# Fitting a minibinder to a Leptospira endonuclease domain

A tyrosine projects from a helix of the target, with an arginine and a second tyrosine close by and the edge of a β-strand alongside. The target is a restriction endonuclease domain-containing protein from Leptospira, and the binder is an 84-residue miniprotein. All structures and binding effects described here are computed, and none has been measured.

Target sequence: MDKAHKFKNTLERYIHYRGIDIVLHLKDGKSIELDKNRQMTDDVVIGNLATGVVRIPIADIQSADFFAA

Starting binder sequence: SIKLFQLDPNGGIFGFFSKKKSVDENFRLMIDFFKRYIDSIKSKKERLEALEDLEDGKKYFESLGDVSESTRKKYEKLAKEVRQ

The predicted pose of the binder on its target:
Amino acid sequence: MDKAHKFKNTLERYIHYRGIDIVLHLKDGKSIELDKNRQMTDDVVIGNLATGVVRIPIADIQSADFFAA
Amino acid sequence: SIKLFQLDPNGGIFGFFSKKKSVDENFRLMIDFFKRYIDSIKSKKERLEALEDLEDGKKYFESLGDVSESTRKKYEKLAKEVRQ
Repeated sequence: MDKAHKFKNTLERYIHYRGIDIVLHLKDGKSIELDKNRQMTDDVVIGNLATGVVRIPIADIQSADFFAA
Repeated sequence: SIKLFQLDPNGGIFGFFSKKKSVDENFRLMIDFFKRYIDSIKSKKERLEALEDLEDGKKYFESLGDVSESTRKKYEKLAKEVRQ
């Protein structure tokens, strides 16, 4: 299986589950905690921060951490 | 909040290990999470995909050692339920 495809499919699975908290670690060193209304479409993660809507290309993501709420 | 696992850029799942909790305790927490998650899924295909993610975590925790037989049985019970 293509590794990029596996990463996307796996991340998308938990993006749509509200029983888990997600922090994305970006390749530029930034970290983003996703909200409950997070979504994923067209290889982009959509989050809602206090500062506004962010769109994060999957290619910019180094890793994702998953936490029990 | 309790960190459960990490997804790396190659799609690998790593179970999280904290020195404050044993390997066995961390694996049990991951199994408990996946039970709740899988119970929320109606599709057999999606439940099996989730079980594959948990199996990756199992392999990671087993590589660290000290996984108890009771914890292995806890995993196998969930795996059996999903595969039915």

That tyrosine is the target's Y14. In the starting model, the binder's F5, F34, Y37 and D53 gather around it, while the binder's first strand pairs with the target's through backbone hydrogen bonds to A64, F66 and A68. Each variant is compared with the parent sequence, meaning the best design so far, and its edits are kept only if it improves on that parent. Edits always refer to binder residues.

## The tyrosine face and the adjoining strand

The first variant is S1→T + R36→T. S1, at the binder's tip, grazes the target's F67 and A68, and R36, in the first helix, grazes its Y17. Predicted affinity is essentially unchanged. T1 lies lightly against the target's D21 and A68, and T36 still only brushes Y17, so both positions seem peripheral.

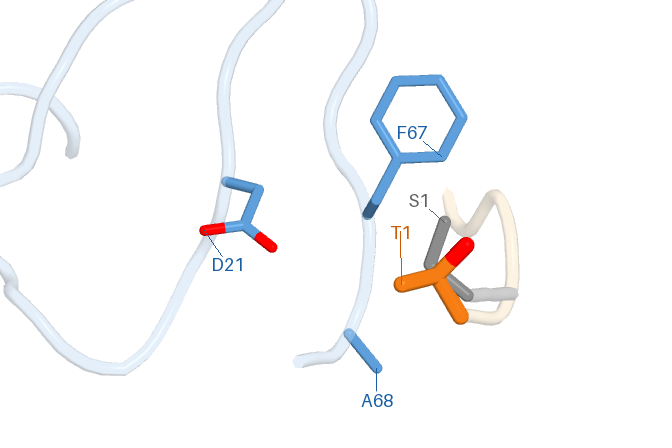
S1→T near the target's D21, F67 and A68, with the old side chain gray, the new one orange and target residues blue. Only one of the repeated predictions is pictured each time, with dashes for its possible hydrogen bonds; the discussion ignores those that don't recur across predictions.

In F33→L + S40→D, both edits fall in the first helix, where F33 rests against the target's Y17 and I20 and S40 just reaches Y17. The result is a large predicted loss. Neither new residue keeps a lasting hold on the target, and the binder's F34 leaves Y14 while its F5 leaves I20. Leucine may be too small to replace the ring, though the added charge at 40 could also contribute.

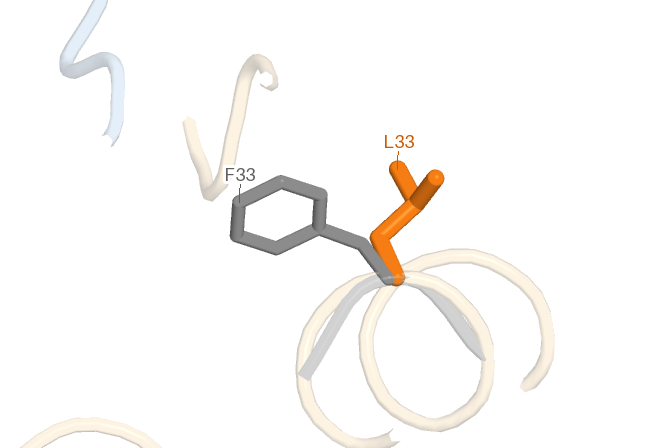
F33→L, with the old binder laid onto the new pose and no target residue close enough to be drawn.

Q6→R + Y37→F alters both strand and helix. Q6 lies against the target's S63 and hydrogen-bonds to D65, while Y37 covers R13, Y14 and Y17. This variant comes out ahead in the prediction and becomes the parent sequence. R6 forms a salt bridge with D65 as the binder's K3 gives up its own, F37 keeps the tyrosine's partners, and the binder's L4 reaches the target's I20. Arginine suits an acidic neighbor, and a ring without a hydroxyl may be easier to bury, but the two effects cannot be separated.

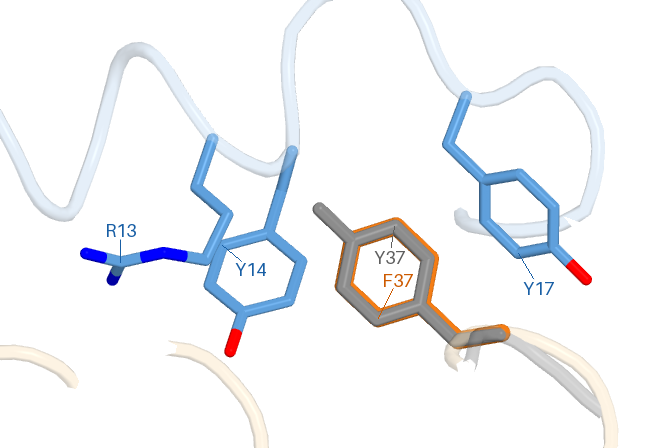
Y37→F among the target's R13, Y14 and Y17.

Next comes L7→S + A50→Y. The strand residue L7 nestles among the target's F7, T10, L11 and F66, whereas A50, in the second helix, skims R13. Predicted affinity is much lower. S7 keeps the backbone bond to A64 but, of that cluster, retains only F7. Y50 leans on R13 and Y14 and hydrogen-bonds to the R13 backbone. An emptied hydrophobic pocket is a likely cost, and the bulky tyrosine may also shift the helix.

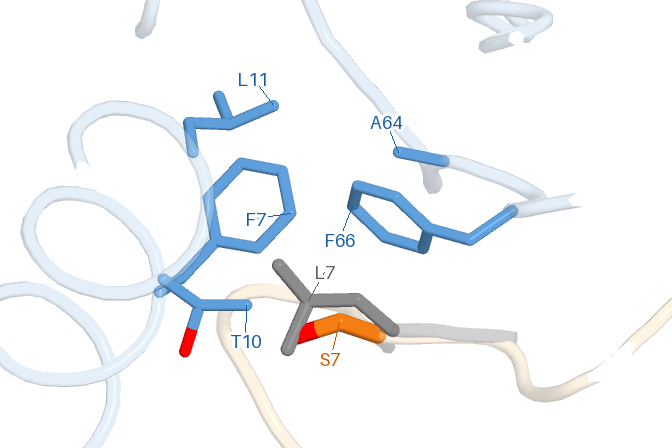
L7→S with the target's F7, T10, L11, A64 and F66.

N10→Q + F37→L changes a loop residue lying against the target's K3, along with the ring covering R13, Y14 and Y17. By the model, the variant is far less likely to bind. Q10 trades its packing for a backbone-mediated hydrogen bond with the target's K3, and L37 holds the tyrosines but loses R13. A flat ring probably spans this patch better than leucine, although the loop edit may share the responsibility.

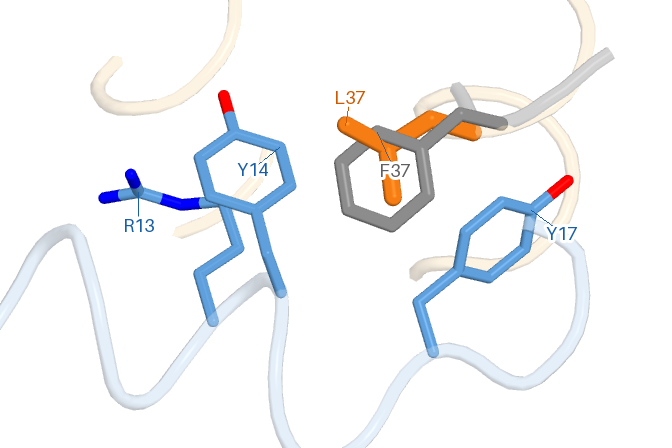
F37→L beside the target's R13, Y14 and Y17.

## The loop beside Q62

P9→L is a single edit just past the binder's first strand, where proline sits against the target's Q62. It brings a predicted gain and is carried forward. L9 stays against Q62 and adds a hydrogen bond between the two backbones. Proline has no amide hydrogen to donate and restricts the chain's shape, so replacing it plausibly lets the strand pairing run farther.

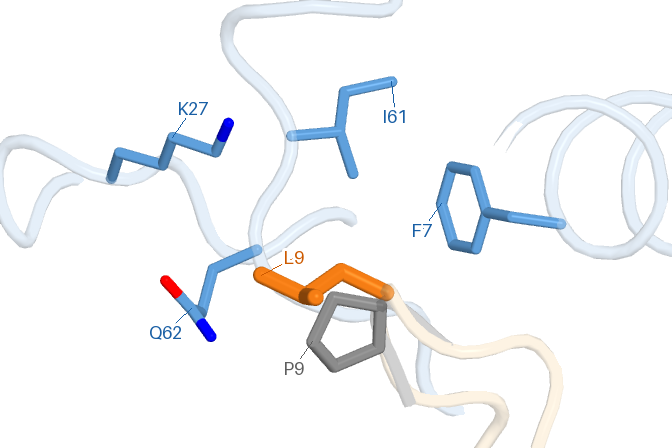
P9→L near the target's F7, K27, I61 and Q62.

L9→E + G12→N replaces that leucine at Q62 and a glycine in the second strand that stays clear of the target. The prediction is about level, so L9 and G12 remain. E9 keeps the backbone bond, adds another hydrogen bond to Q62 and forms a salt bridge with the target's K27, while N12 finds no partner. Exposed polar contacts may gain little over contact with water, or the loss of glycine may offset them.

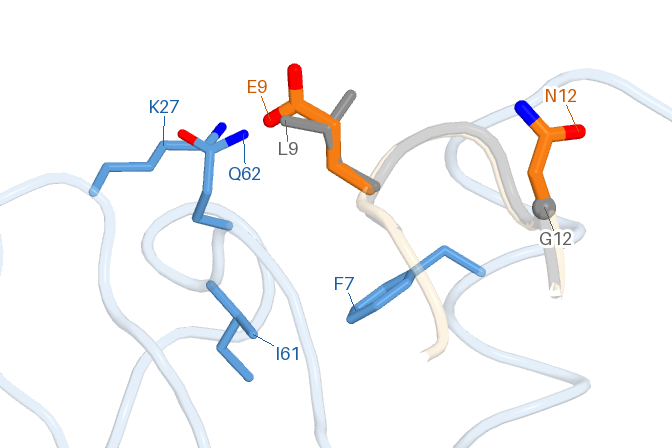
L9→E + G12→N, shown with the target's F7, K27, I61 and Q62.

## The rim and the second helix

In K3→I + D56→Y, the binder's K3 starts against the target's F67, and its D56 now only grazes the target's K6. The pair underperforms in silico. I3 touches both D65 and F67, Y56 remains marginal, and the side chain of the binder's L9 moves from Q62 toward K27. Losing an acid near a lysine might matter, but the contacts offer no clear explanation.

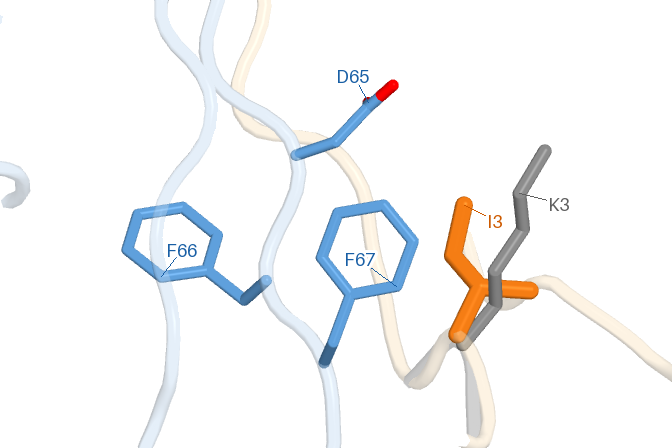
K3→I alongside the target's D65, F66 and F67.

I41→L + D56→E combines an edit to a loop residue away from the target with a longer acid at the position grazing K6. There is no appreciable predicted change. L41 stays out of contact, and E56 reaches the target's K6 to form a salt bridge. Such a pairing on the wet rim may be worth little.

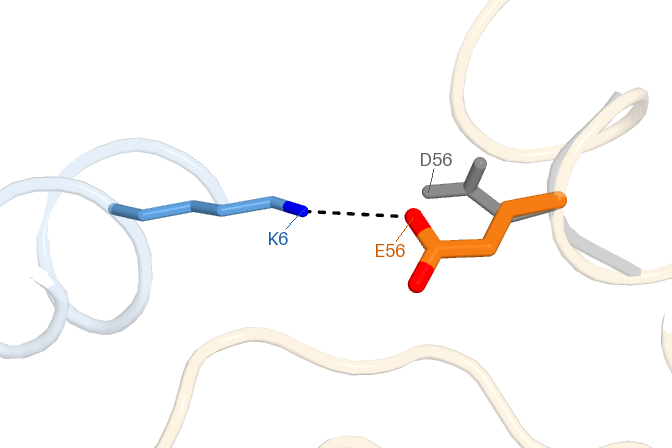
D56→E opposite the target's K6.

I13→N + A50→V involves two residues with only glancing contacts, the second strand's I13 with the target's T10 and A50 with R13. The variant falls far behind in the prediction. N13 loses touch with the target, V50 presses on R13, and the binder's L9 loses both its packing and its backbone bond with Q62. Isoleucine may support the binder's own fold, or position 50 may have little room, since its tyrosine also appeared in a large predicted loss.

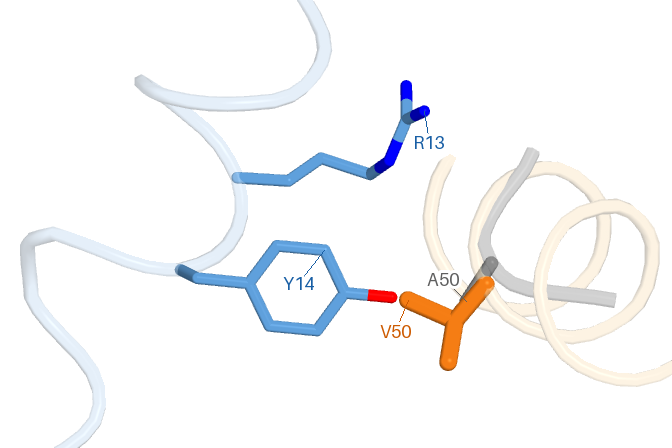
A50→V next to the target's R13 and Y14.

K3→M, on its own, removes the charge from the binder residue lying on the target's F67. Predicted affinity holds steady, and lysine stays. M3 touches D65 and F67, while the binder's F16 loses contact with D65. The positive charge seems dispensable, perhaps because R6 already pairs with that aspartate.

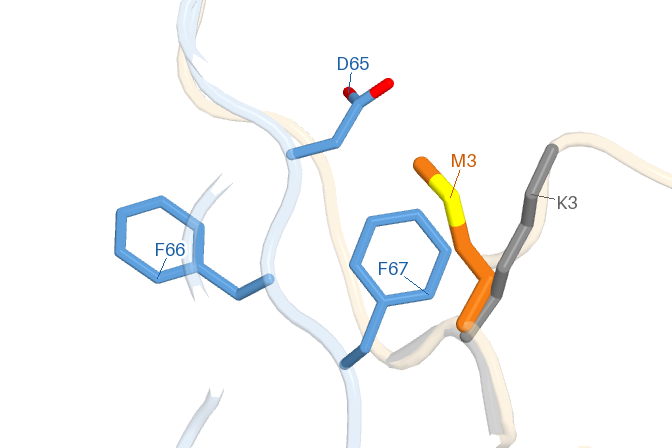
K3→M by the target's D65, F66 and F67.

E49→D shortens a second-helix acid that forms a salt bridge with the target's R13. The model finds it about as likely to bind as the parent sequence. D49 scarcely reaches the arginine, which suggests this bridge is not essential, possibly because the binder's D53 also pairs with R13.

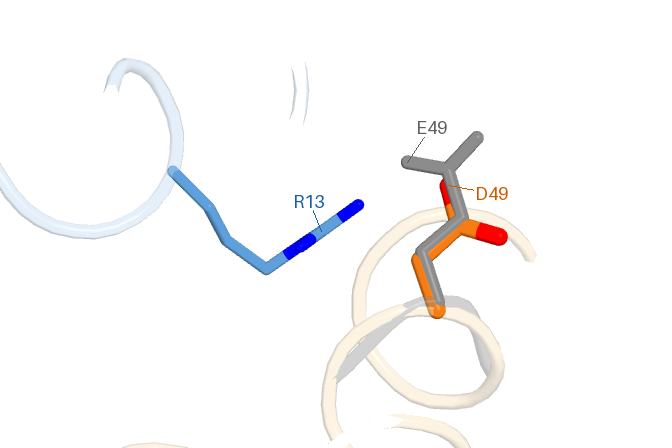
E49→D facing the target's R13.

## The paired strand and its neighbors

L7→Q + L9→V edits the leucine seated among the target's F7, T10, L11 and F66 and the leucine at Q62. A predicted loss follows. Q7 hydrogen-bonds to the F7 backbone and still touches F7 and T10, but lets go of L11 and F66. V9 keeps the bond to Q62 and also meets F7. As with serine, a polar side chain at 7 probably serves the pocket poorly, though neither was tried alone.

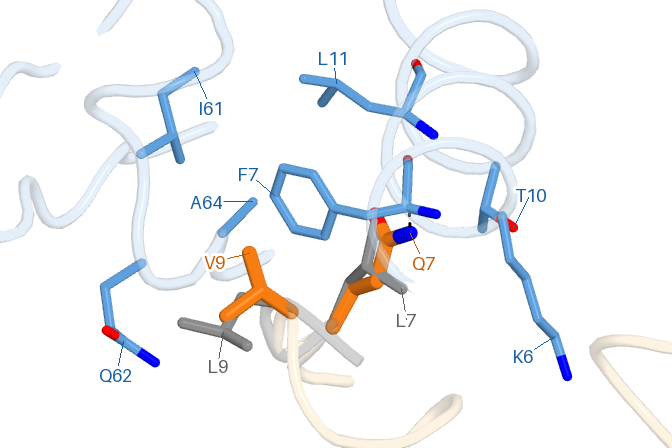
L7→Q + L9→V with the target's K6, F7, T10, L11, I61, Q62 and A64.

R6→Y + F34→N replaces the arginine that touches the target's S63 and pairs with D65, together with a first-helix ring resting on Y14. This variant underperforms badly in silico. The model cannot place the binder with confidence, so no new contacts can be trusted. Giving up a salt bridge and an aromatic contact together may weaken both halves of the interface.

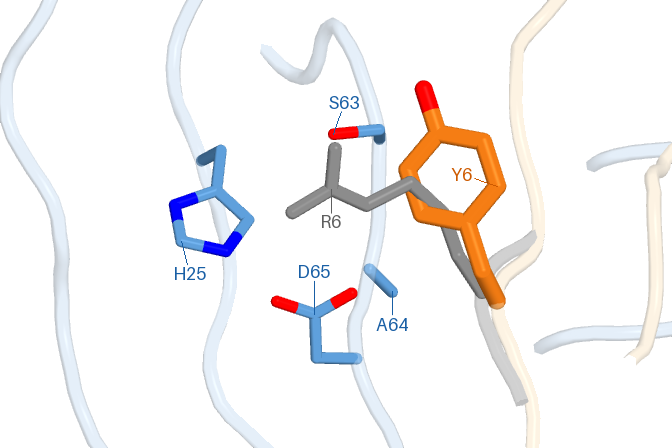
R6→Y near the target's H25, S63, A64 and D65.

L9→E + L64→V again changes the leucine bonded to the target's Q62, now with a second-helix leucine that lies off the interface. Predicted affinity is higher, and both edits enter the parent sequence. E9 once more bridges to the target's K27 and hydrogen-bonds to Q62, while V64 remains out of contact. Because the same glutamate gives no predicted gain alongside G12→N, the difference may lie in its partner: N12 could mask a benefit, or V64 could help within the binder.

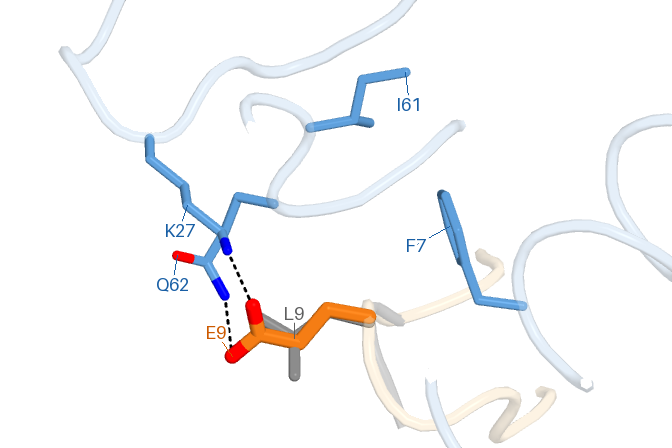
L9→E near the target's F7, K27, I61 and Q62.

I13→T + E49→M changes the isoleucine brushing the target's T10 and the glutamate paired with R13. The predicted loss is large. T13 no longer reaches the target, and M49 lies against R13 without a salt bridge. Since E49→D gives up that bridge at no evident cost, suspicion falls on position 13, where both polar replacements accompany steep predicted drops. Removing the charge at 49 altogether could also matter.

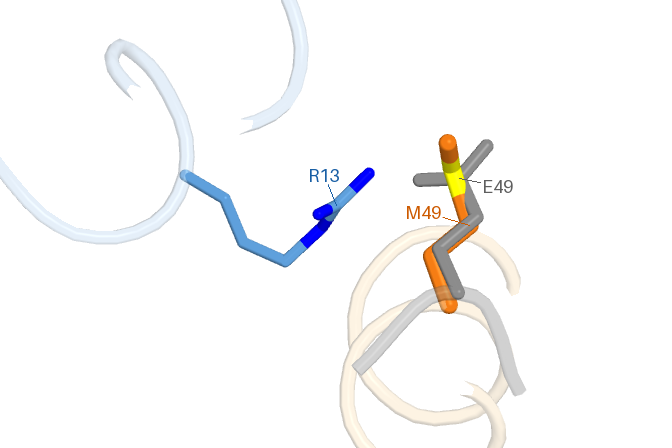
E49→M beside the target's R13.

E9→F puts a ring in place of the glutamate that engages the target's K27 and Q62. It comes out neither ahead nor behind in the prediction, so glutamate stays. F9 loses the salt bridge and the extra hydrogen bond but keeps the packing and backbone bond with Q62. That backbone bond, shared by every replacement for proline, looks more important than any particular side chain.

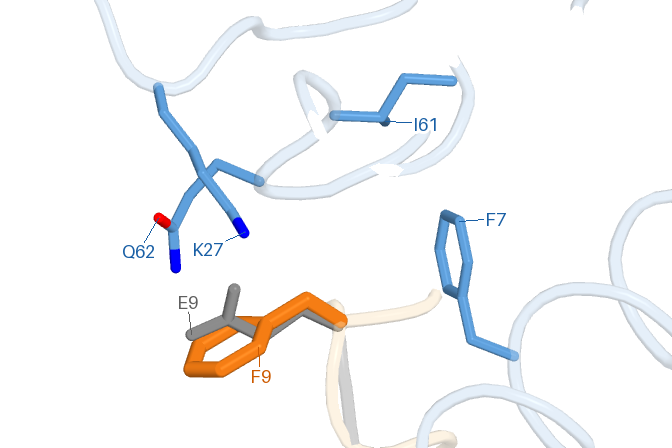
E9→F with the target's F7, K27, I61 and Q62.

## What the target asks of a binder

The best design overall carries Q6→R + P9→E + Y37→F + L64→V. Its predicted affinity is far higher than that of the starting binder, and its interface is modelled with confidence.

Final binder sequence: SIKLFRLDENGGIFGFFSKKKSVDENFRLMIDFFKRFIDSIKSKKERLEALEDLEDGKKYFESVGDVSESTRKKYEKLAKEVRQ

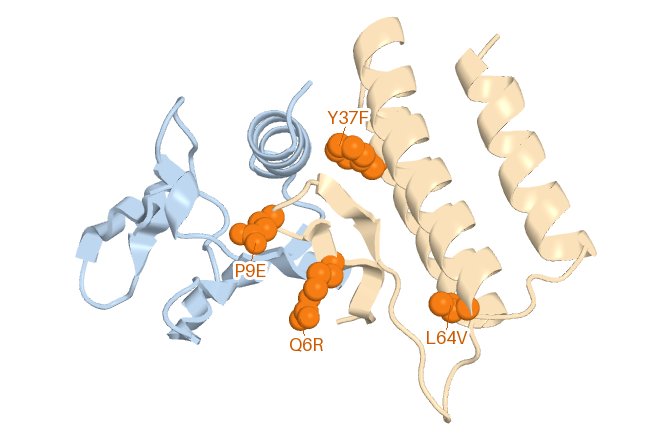
The final complex, with the target pale blue, the binder pale orange and side chains that differ from the start as orange spheres.

The predictions favor a binder that pairs its backbone with the target's A64, F66 and A68 and continues to Q62. Binder position 9 should therefore avoid proline, while leucine, glutamate and phenylalanine are all accommodated. Along the strand, the favored design has leucine at 7 in the pocket of the target's F7, T10, L11 and F66, and arginine at 6 facing D65. Its L4 and F5 supply further hydrophobic contact, though neither is varied here.

On the helical face, the predictions favor aromatic rings at binder positions 33, 34 and 37 over the target's Y14, Y17, I20 and R13. The unedited D53 engages both R13 and Y14, with an acid of either length nearby at 49. Salt bridges at the rim appear to add little.

The changes to avoid are polar residues at 7 or 13, loss of the rings, and added bulk at 50. Each of these warnings comes from paired edits, so it is an inference about what the model disfavors.